The starting design was a helical minibinder of 69 residues that laid its second and third helices against YajD, a putative HNH nuclease from Rhodobacterales.

Target sequence: MAKLCGAPGCEEVARDGFPRCPDHQAEQDARRAAQKAAAQRTPQAAAARALYADPRWMRAARGFLARHPLCVDCLELGVVEPATDVDHVTPHKGDGALFWDRGNWQPLCHRCHSRKTAREVWHGG

Starting binder: MSSQTKDQFGELKKELQAPLADESGGSSKVREHFEIIFESVNYIEENPDPDTEEELKRLRIVFELLKKQ

Predicted structure:
């Protein structure tokens, strides 16, 4: 069964396994990349970068991971995996109070942390 | 730190000695996990805070999980 490209007004056949024809799929991918880049230029994102750049952050994160050395998301699935990242359970969105709240920290491996961060792009955090 | 908590540190570190010494286990990843627990136990013992007892209890739970694997 041939499926048509999902782009408005396009009569081309969608690439197998994709919602759009190759040209419109590339256009959608470029649009998503541009939206992500624009989100990174906001004042909120700048505030977040400043918080992570604070030399105290690296020291605090290291101490936290020394005390909480295992990824909590992996442990929930019964898998023992070292934590390498400190994640903010509630996205801080550049807010220093949420950023430094030790009760808002959890240990994640890089894979789980990246996955959670990708989900949160839509919510600024 | 309470005497009970100091005993719990000693007991867990003692129990970790065998898996940490085991080089025949077939996977260095398993020994690496025990090493991570041991390093965390030592860190908490040297840097106690109000959450120390809870943190040690969580490390005990993971240790027991690792022994079953």

Along the binder's second helix, H33 and I36 rested on target loop residues P69, V80 and P82, while S40, Y43 and I44 met the helical target residues A66 and R67. Binder N47, D49 and E55 also converged on target R67. From the third helix, L59, V62, L65 and L66 covered a nonpolar target patch made of P69, L70, L75 and V80. All structures and binding effects described here were computed, not measured.

The first mutant combined S40L and N47S and was predicted to impair binding severely. Binder S40 had hydrogen-bonded to the backbone of target A66, and the backbone of binder N47 to target R67. The mutant could not be placed reliably, and neither substitution could be blamed alone. The starting design remained the incumbent, the best so far.

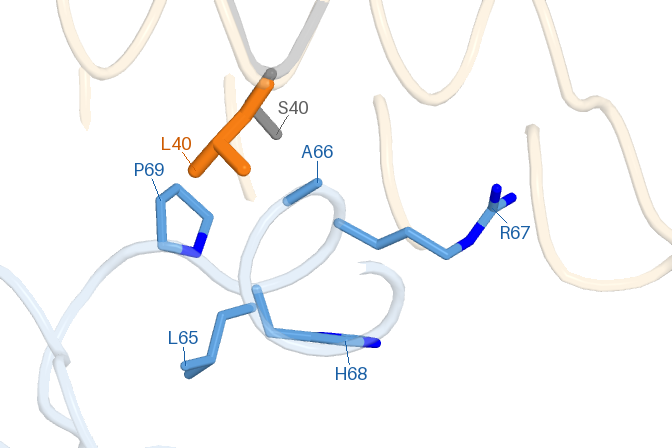
S40L, laid onto the earlier pose beside target residues L65 to P69, with the old side chain gray, the new one orange and the target blue. These views use one predicted model apiece and draw its polar contacts as dashes; only those that persist from model to model count as bonds in the text.

K29R left predicted binding essentially unchanged and was not kept. The lysine had only grazed target E81, whereas arginine formed a salt bridge with it. An added ion pair need not bring a net gain, since both charges must give up some contact with water.

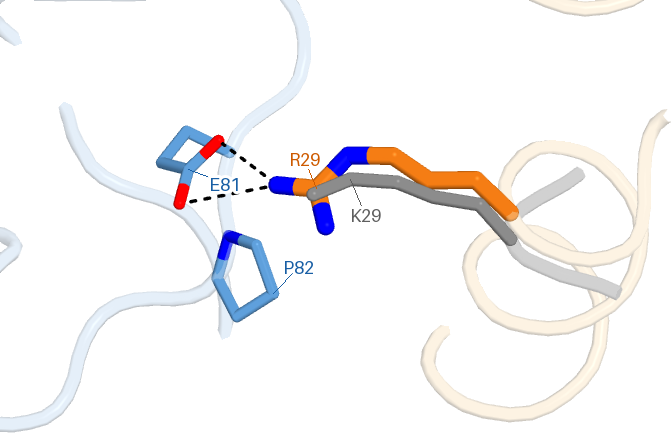
K29R beside target E81 and P82.

I44E was predicted to impair binding greatly. The isoleucine had lain against target R67, and with glutamate no dependable pose emerged. Although an acid might seem a natural partner for arginine, this position probably needed a nonpolar surface.

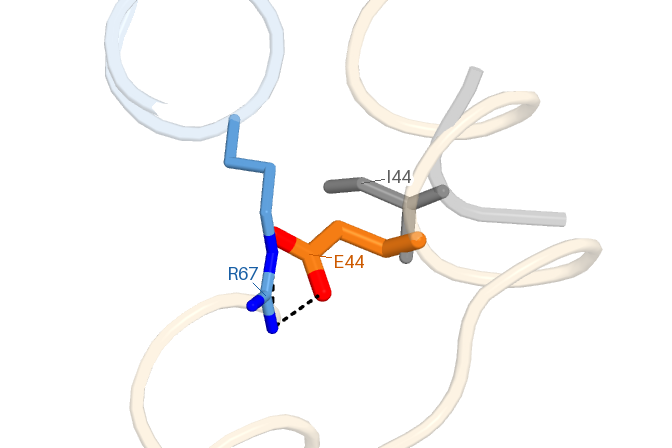
I44E beside target R67.

With Y43S, the prediction was a large impairment of binding. The tyrosine had covered target A66 and R67, and the mutant's placement was uncertain. Serine was presumably too small to replace the broad face of the ring.

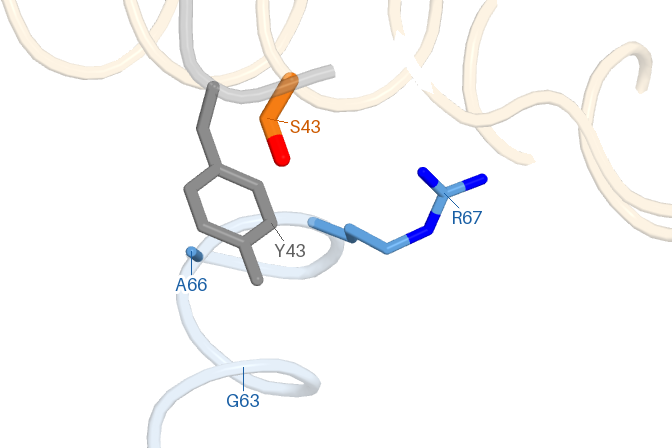
Y43S with target G63, A66 and R67.

S40N was predicted to improve binding and became the incumbent. Serine had bonded to the backbone of target A66 and touched P69; asparagine hydrogen-bonded to target R62 and leaned on A66. The pose shifted, giving binder K29 a salt bridge and H33 a hydrogen bond to target E81, and linking the backbone of binder E39 to target R62. In exchange, binder H33, I36 and Y43 lost their respective contacts with target V80, P69 and R67. The benefit may have come from this resettling as much as from the amide's longer reach.

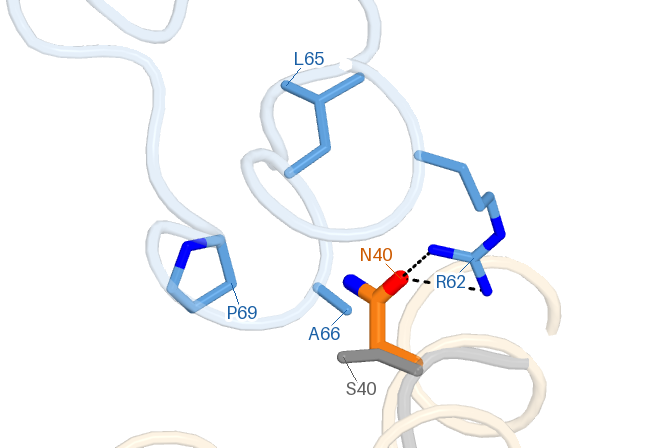
S40N, with the old binder laid onto the new pose, among target R62, L65, A66 and P69.

On this background, I36V was predicted to impair binding sharply. Valine still touched target P82, as isoleucine had, but binder R58 lost its packing against target P69. These modest changes did not readily explain so large an effect.

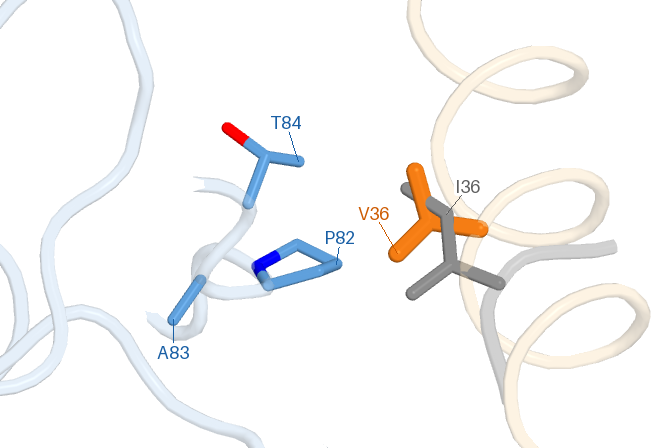
I36V near target P82, A83 and T84.

Pairing K29R with E55Q greatly impaired predicted binding. Binder position 29 kept its salt bridge to target E81 and stayed near the like charge of target R111. Binder E55 had both packed and ion-paired with target R67, which glutamine scarcely reached, and binder N40 and I44 lost contact with target A66. Removal of the negative charge was the likelier cause, though E55Q was not tested alone.

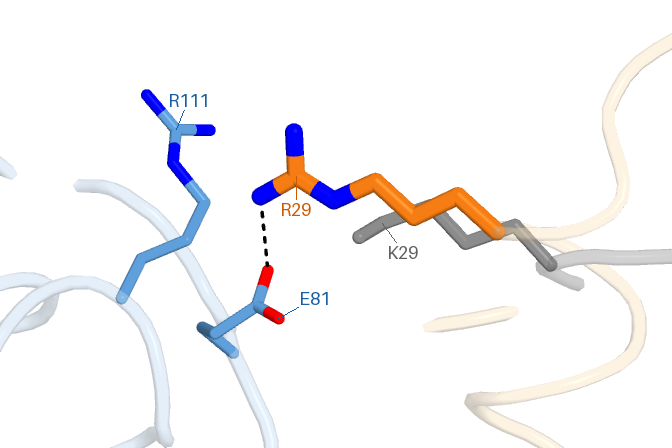
K29R with target E81 and R111.

R58Y was predicted to impair binding heavily. In the incumbent, the arginine hydrogen-bonded to the backbone of target R67 and lay against P69. The mutant had no trustworthy pose, perhaps because a rigid ring could not fill both roles of a long, flexible donor.

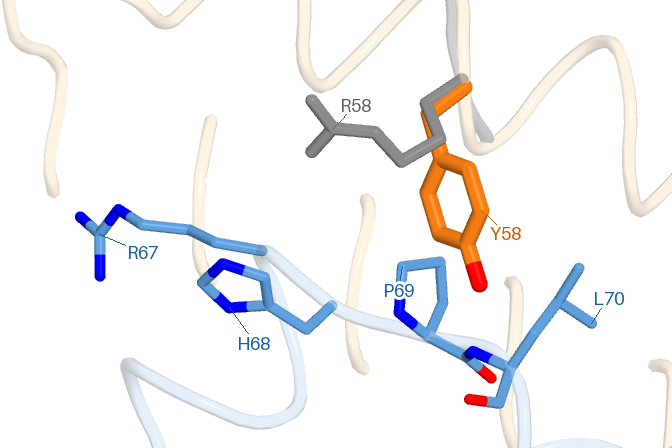
R58Y, laid onto the earlier pose, with target R67, H68, P69 and L70.

A mutant carrying N47V and L65W was predicted to impair binding severely. Binder N47 had bonded through its backbone to target R67, and binder L65 had touched target V80. Valine may have strained the loop, or tryptophan crowded the interface, but there was no reliable pose to judge from.

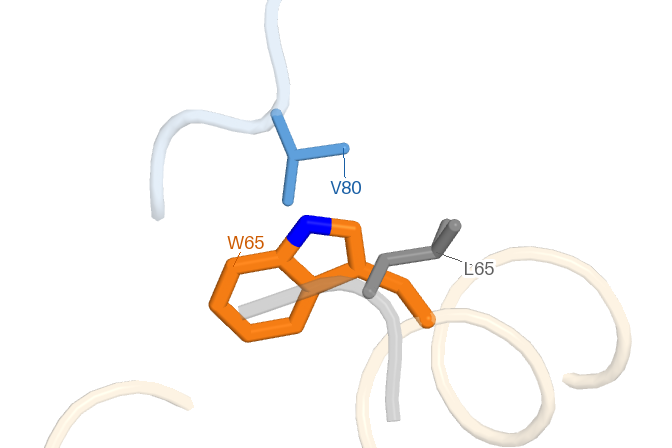
L65W beside target V80.

For L65K, the computed impairment of binding was large. Lysine packed against target V80 as leucine had, so the contacts alone gave no explanation. One possibility was the cost of holding a charge beside a nonpolar surface.

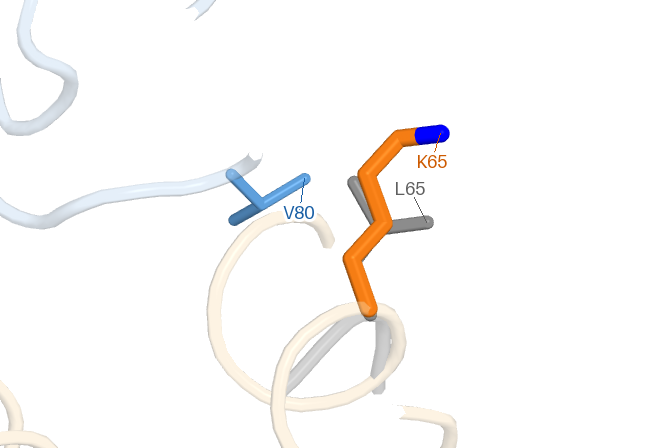
L65K beside target V80.

D49E was predicted to impair binding strongly. Aspartate had formed a salt bridge with target R67, which glutamate merely brushed. Binder I36 gained contact with target T84, but binder K29 lost its bridge to target E81, and binder I44 its packing on target A66. With the charge unchanged, the extra methylene apparently put the carboxylate in an unsuitable place.

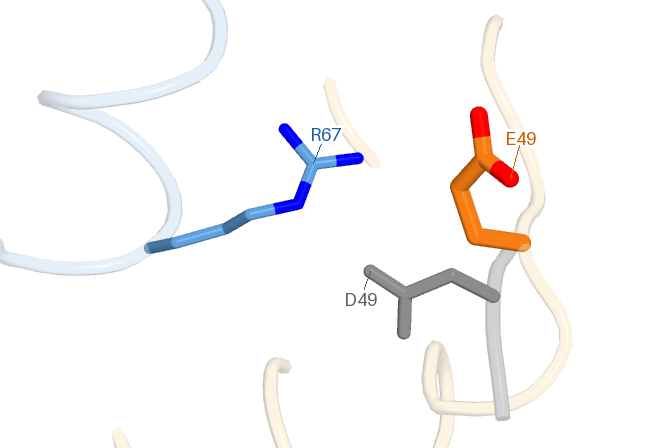
D49E beside target R67.

Together, D49E and L66S greatly impaired predicted binding. Binder D49 had paired with target R67, and binder L66 had covered target V80 and P82; the mutant found no convincing pose. Since D49E was damaging alone, the serine's effect remained unknown.

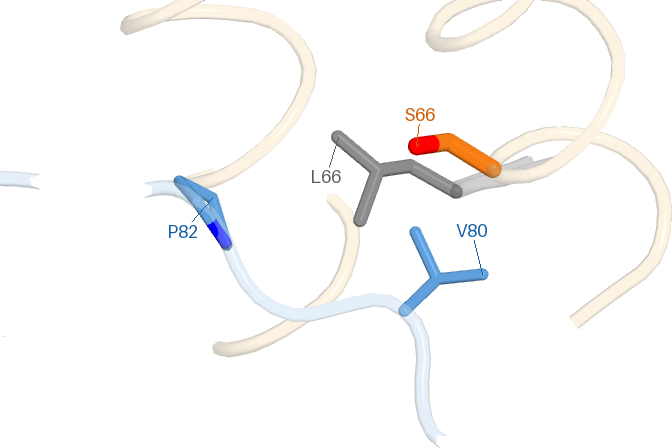
L66S with target V80 and P82.

D49E with L65I was also predicted to impair binding severely. The placement was too uncertain to show what became of the salt bridge to target R67 or the packing on target V80. The glutamate could have accounted for the loss without any help from the isoleucine.

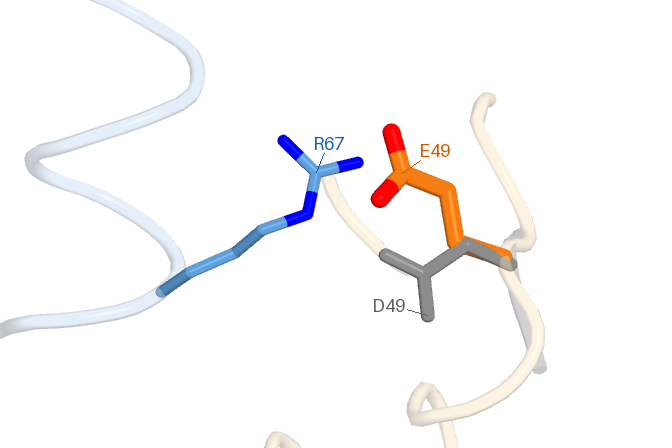
D49E, laid onto the earlier pose, beside target R67.

The combination of K29R and E39S was predicted to improve binding, and both substitutions joined S40N in the incumbent. Binder R29 kept the salt bridge to target E81 without the lysine's closeness to target R111. Binder S39 retained the backbone hydrogen bond to target R62 and also bonded to it through its side chain. Less repulsion and better hydrogen bonding could each have helped. K29R alone had been neutral, but that was before the pose shifted, so the credit could not be divided.

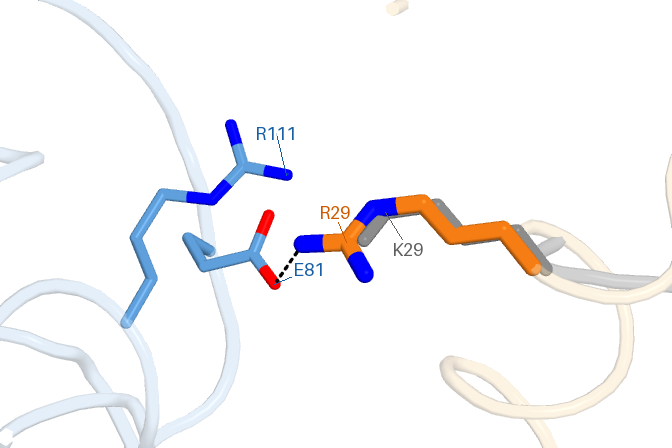
K29R near target E81 and R111.

Against this incumbent, P19A with D49E was predicted to impair binding greatly. Binder position 19, in the first helix, made no lasting target contact as either residue. Position 49 lost its bridge to target R67 and found no steady replacement, making it the more plausible cause.

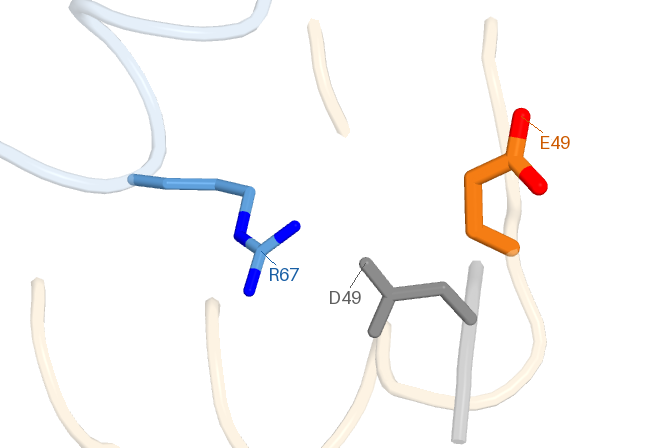
D49E, from the mutant also carrying P19A, with target R67.

D49E by itself, on the same incumbent, sharply impaired predicted binding. The bridge to target R67 again vanished, and binder I44 lost contact with target A66. The longer acid was therefore enough for a large loss without P19A.

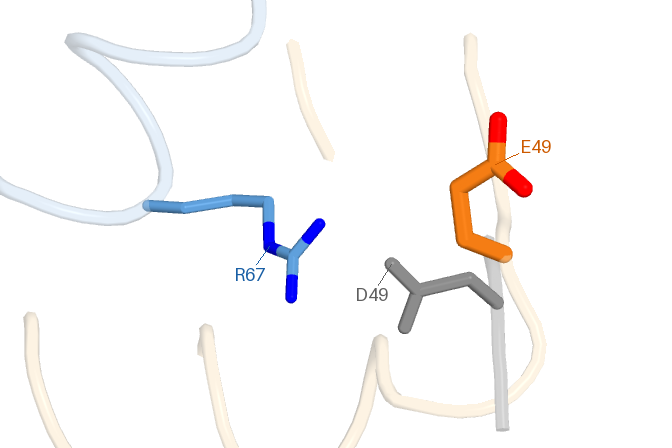
The single substitution D49E with target R67.

R29F together with D49L was predicted to impair binding severely. Nonpolar side chains replaced the salt-bridge partners of target E81 and R67, and no credible pose remained. Losing those charges probably mattered, in proportions this mutant could not reveal.

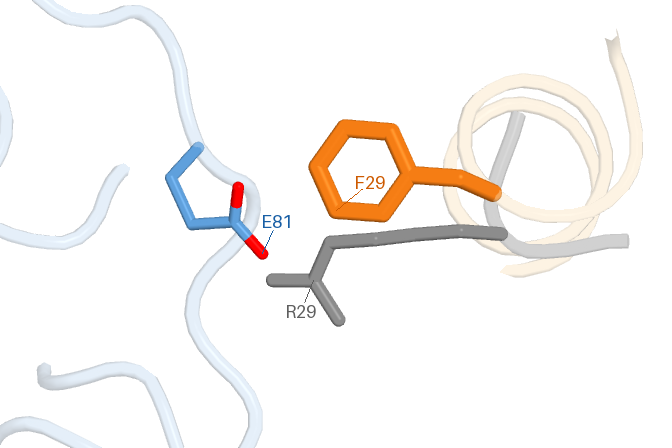
R29F, laid onto the earlier pose, beside target E81.

The best design overall carried K29R, E39S and S40N. It was predicted to bind better than the starting design, and its interface was modelled with confidence.

Final binder: MSSQTKDQFGELKKELQAPLADESGGSSRVREHFEIIFSNVNYIEENPDPDTEEELKRLRIVFELLKKQ

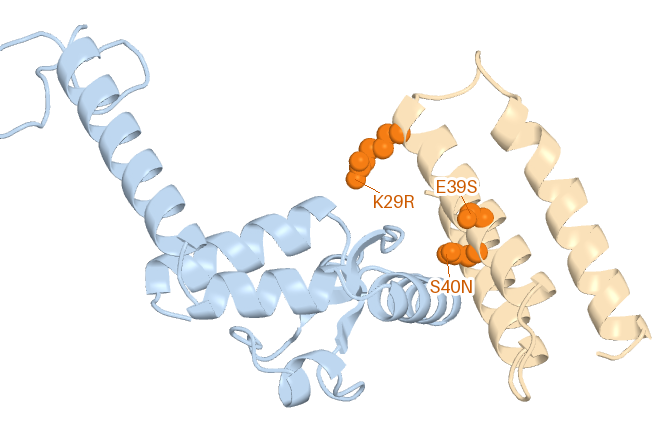
The whole final complex, with the target pale blue, the binder pale orange and the side chains introduced by K29R, E39S and S40N as orange spheres.

Taken together, the predictions favored a binder that surrounded target R67 with a short acid at position 49, nonpolar packing from I44, an arginine at 58 to reach the target backbone, and probably an acid at 55. Toward target R62 they favored neutral hydrogen-bonding side chains: asparagine at binder position 40, and serine at 39 when accompanied by an arginine at 29 facing target E81. Around these polar contacts, the binder's Y43 supplied an aromatic face to the target helix, and its I36, L59, V62, L65 and L66 gave hydrophobic cover to target P69, L70, V80 and P82. The binder changes most clearly disfavored were shrinking I36 or Y43, placing an acid at 44 or a lysine at 65, exchanging R58 for tyrosine, and lengthening D49 by even one carbon.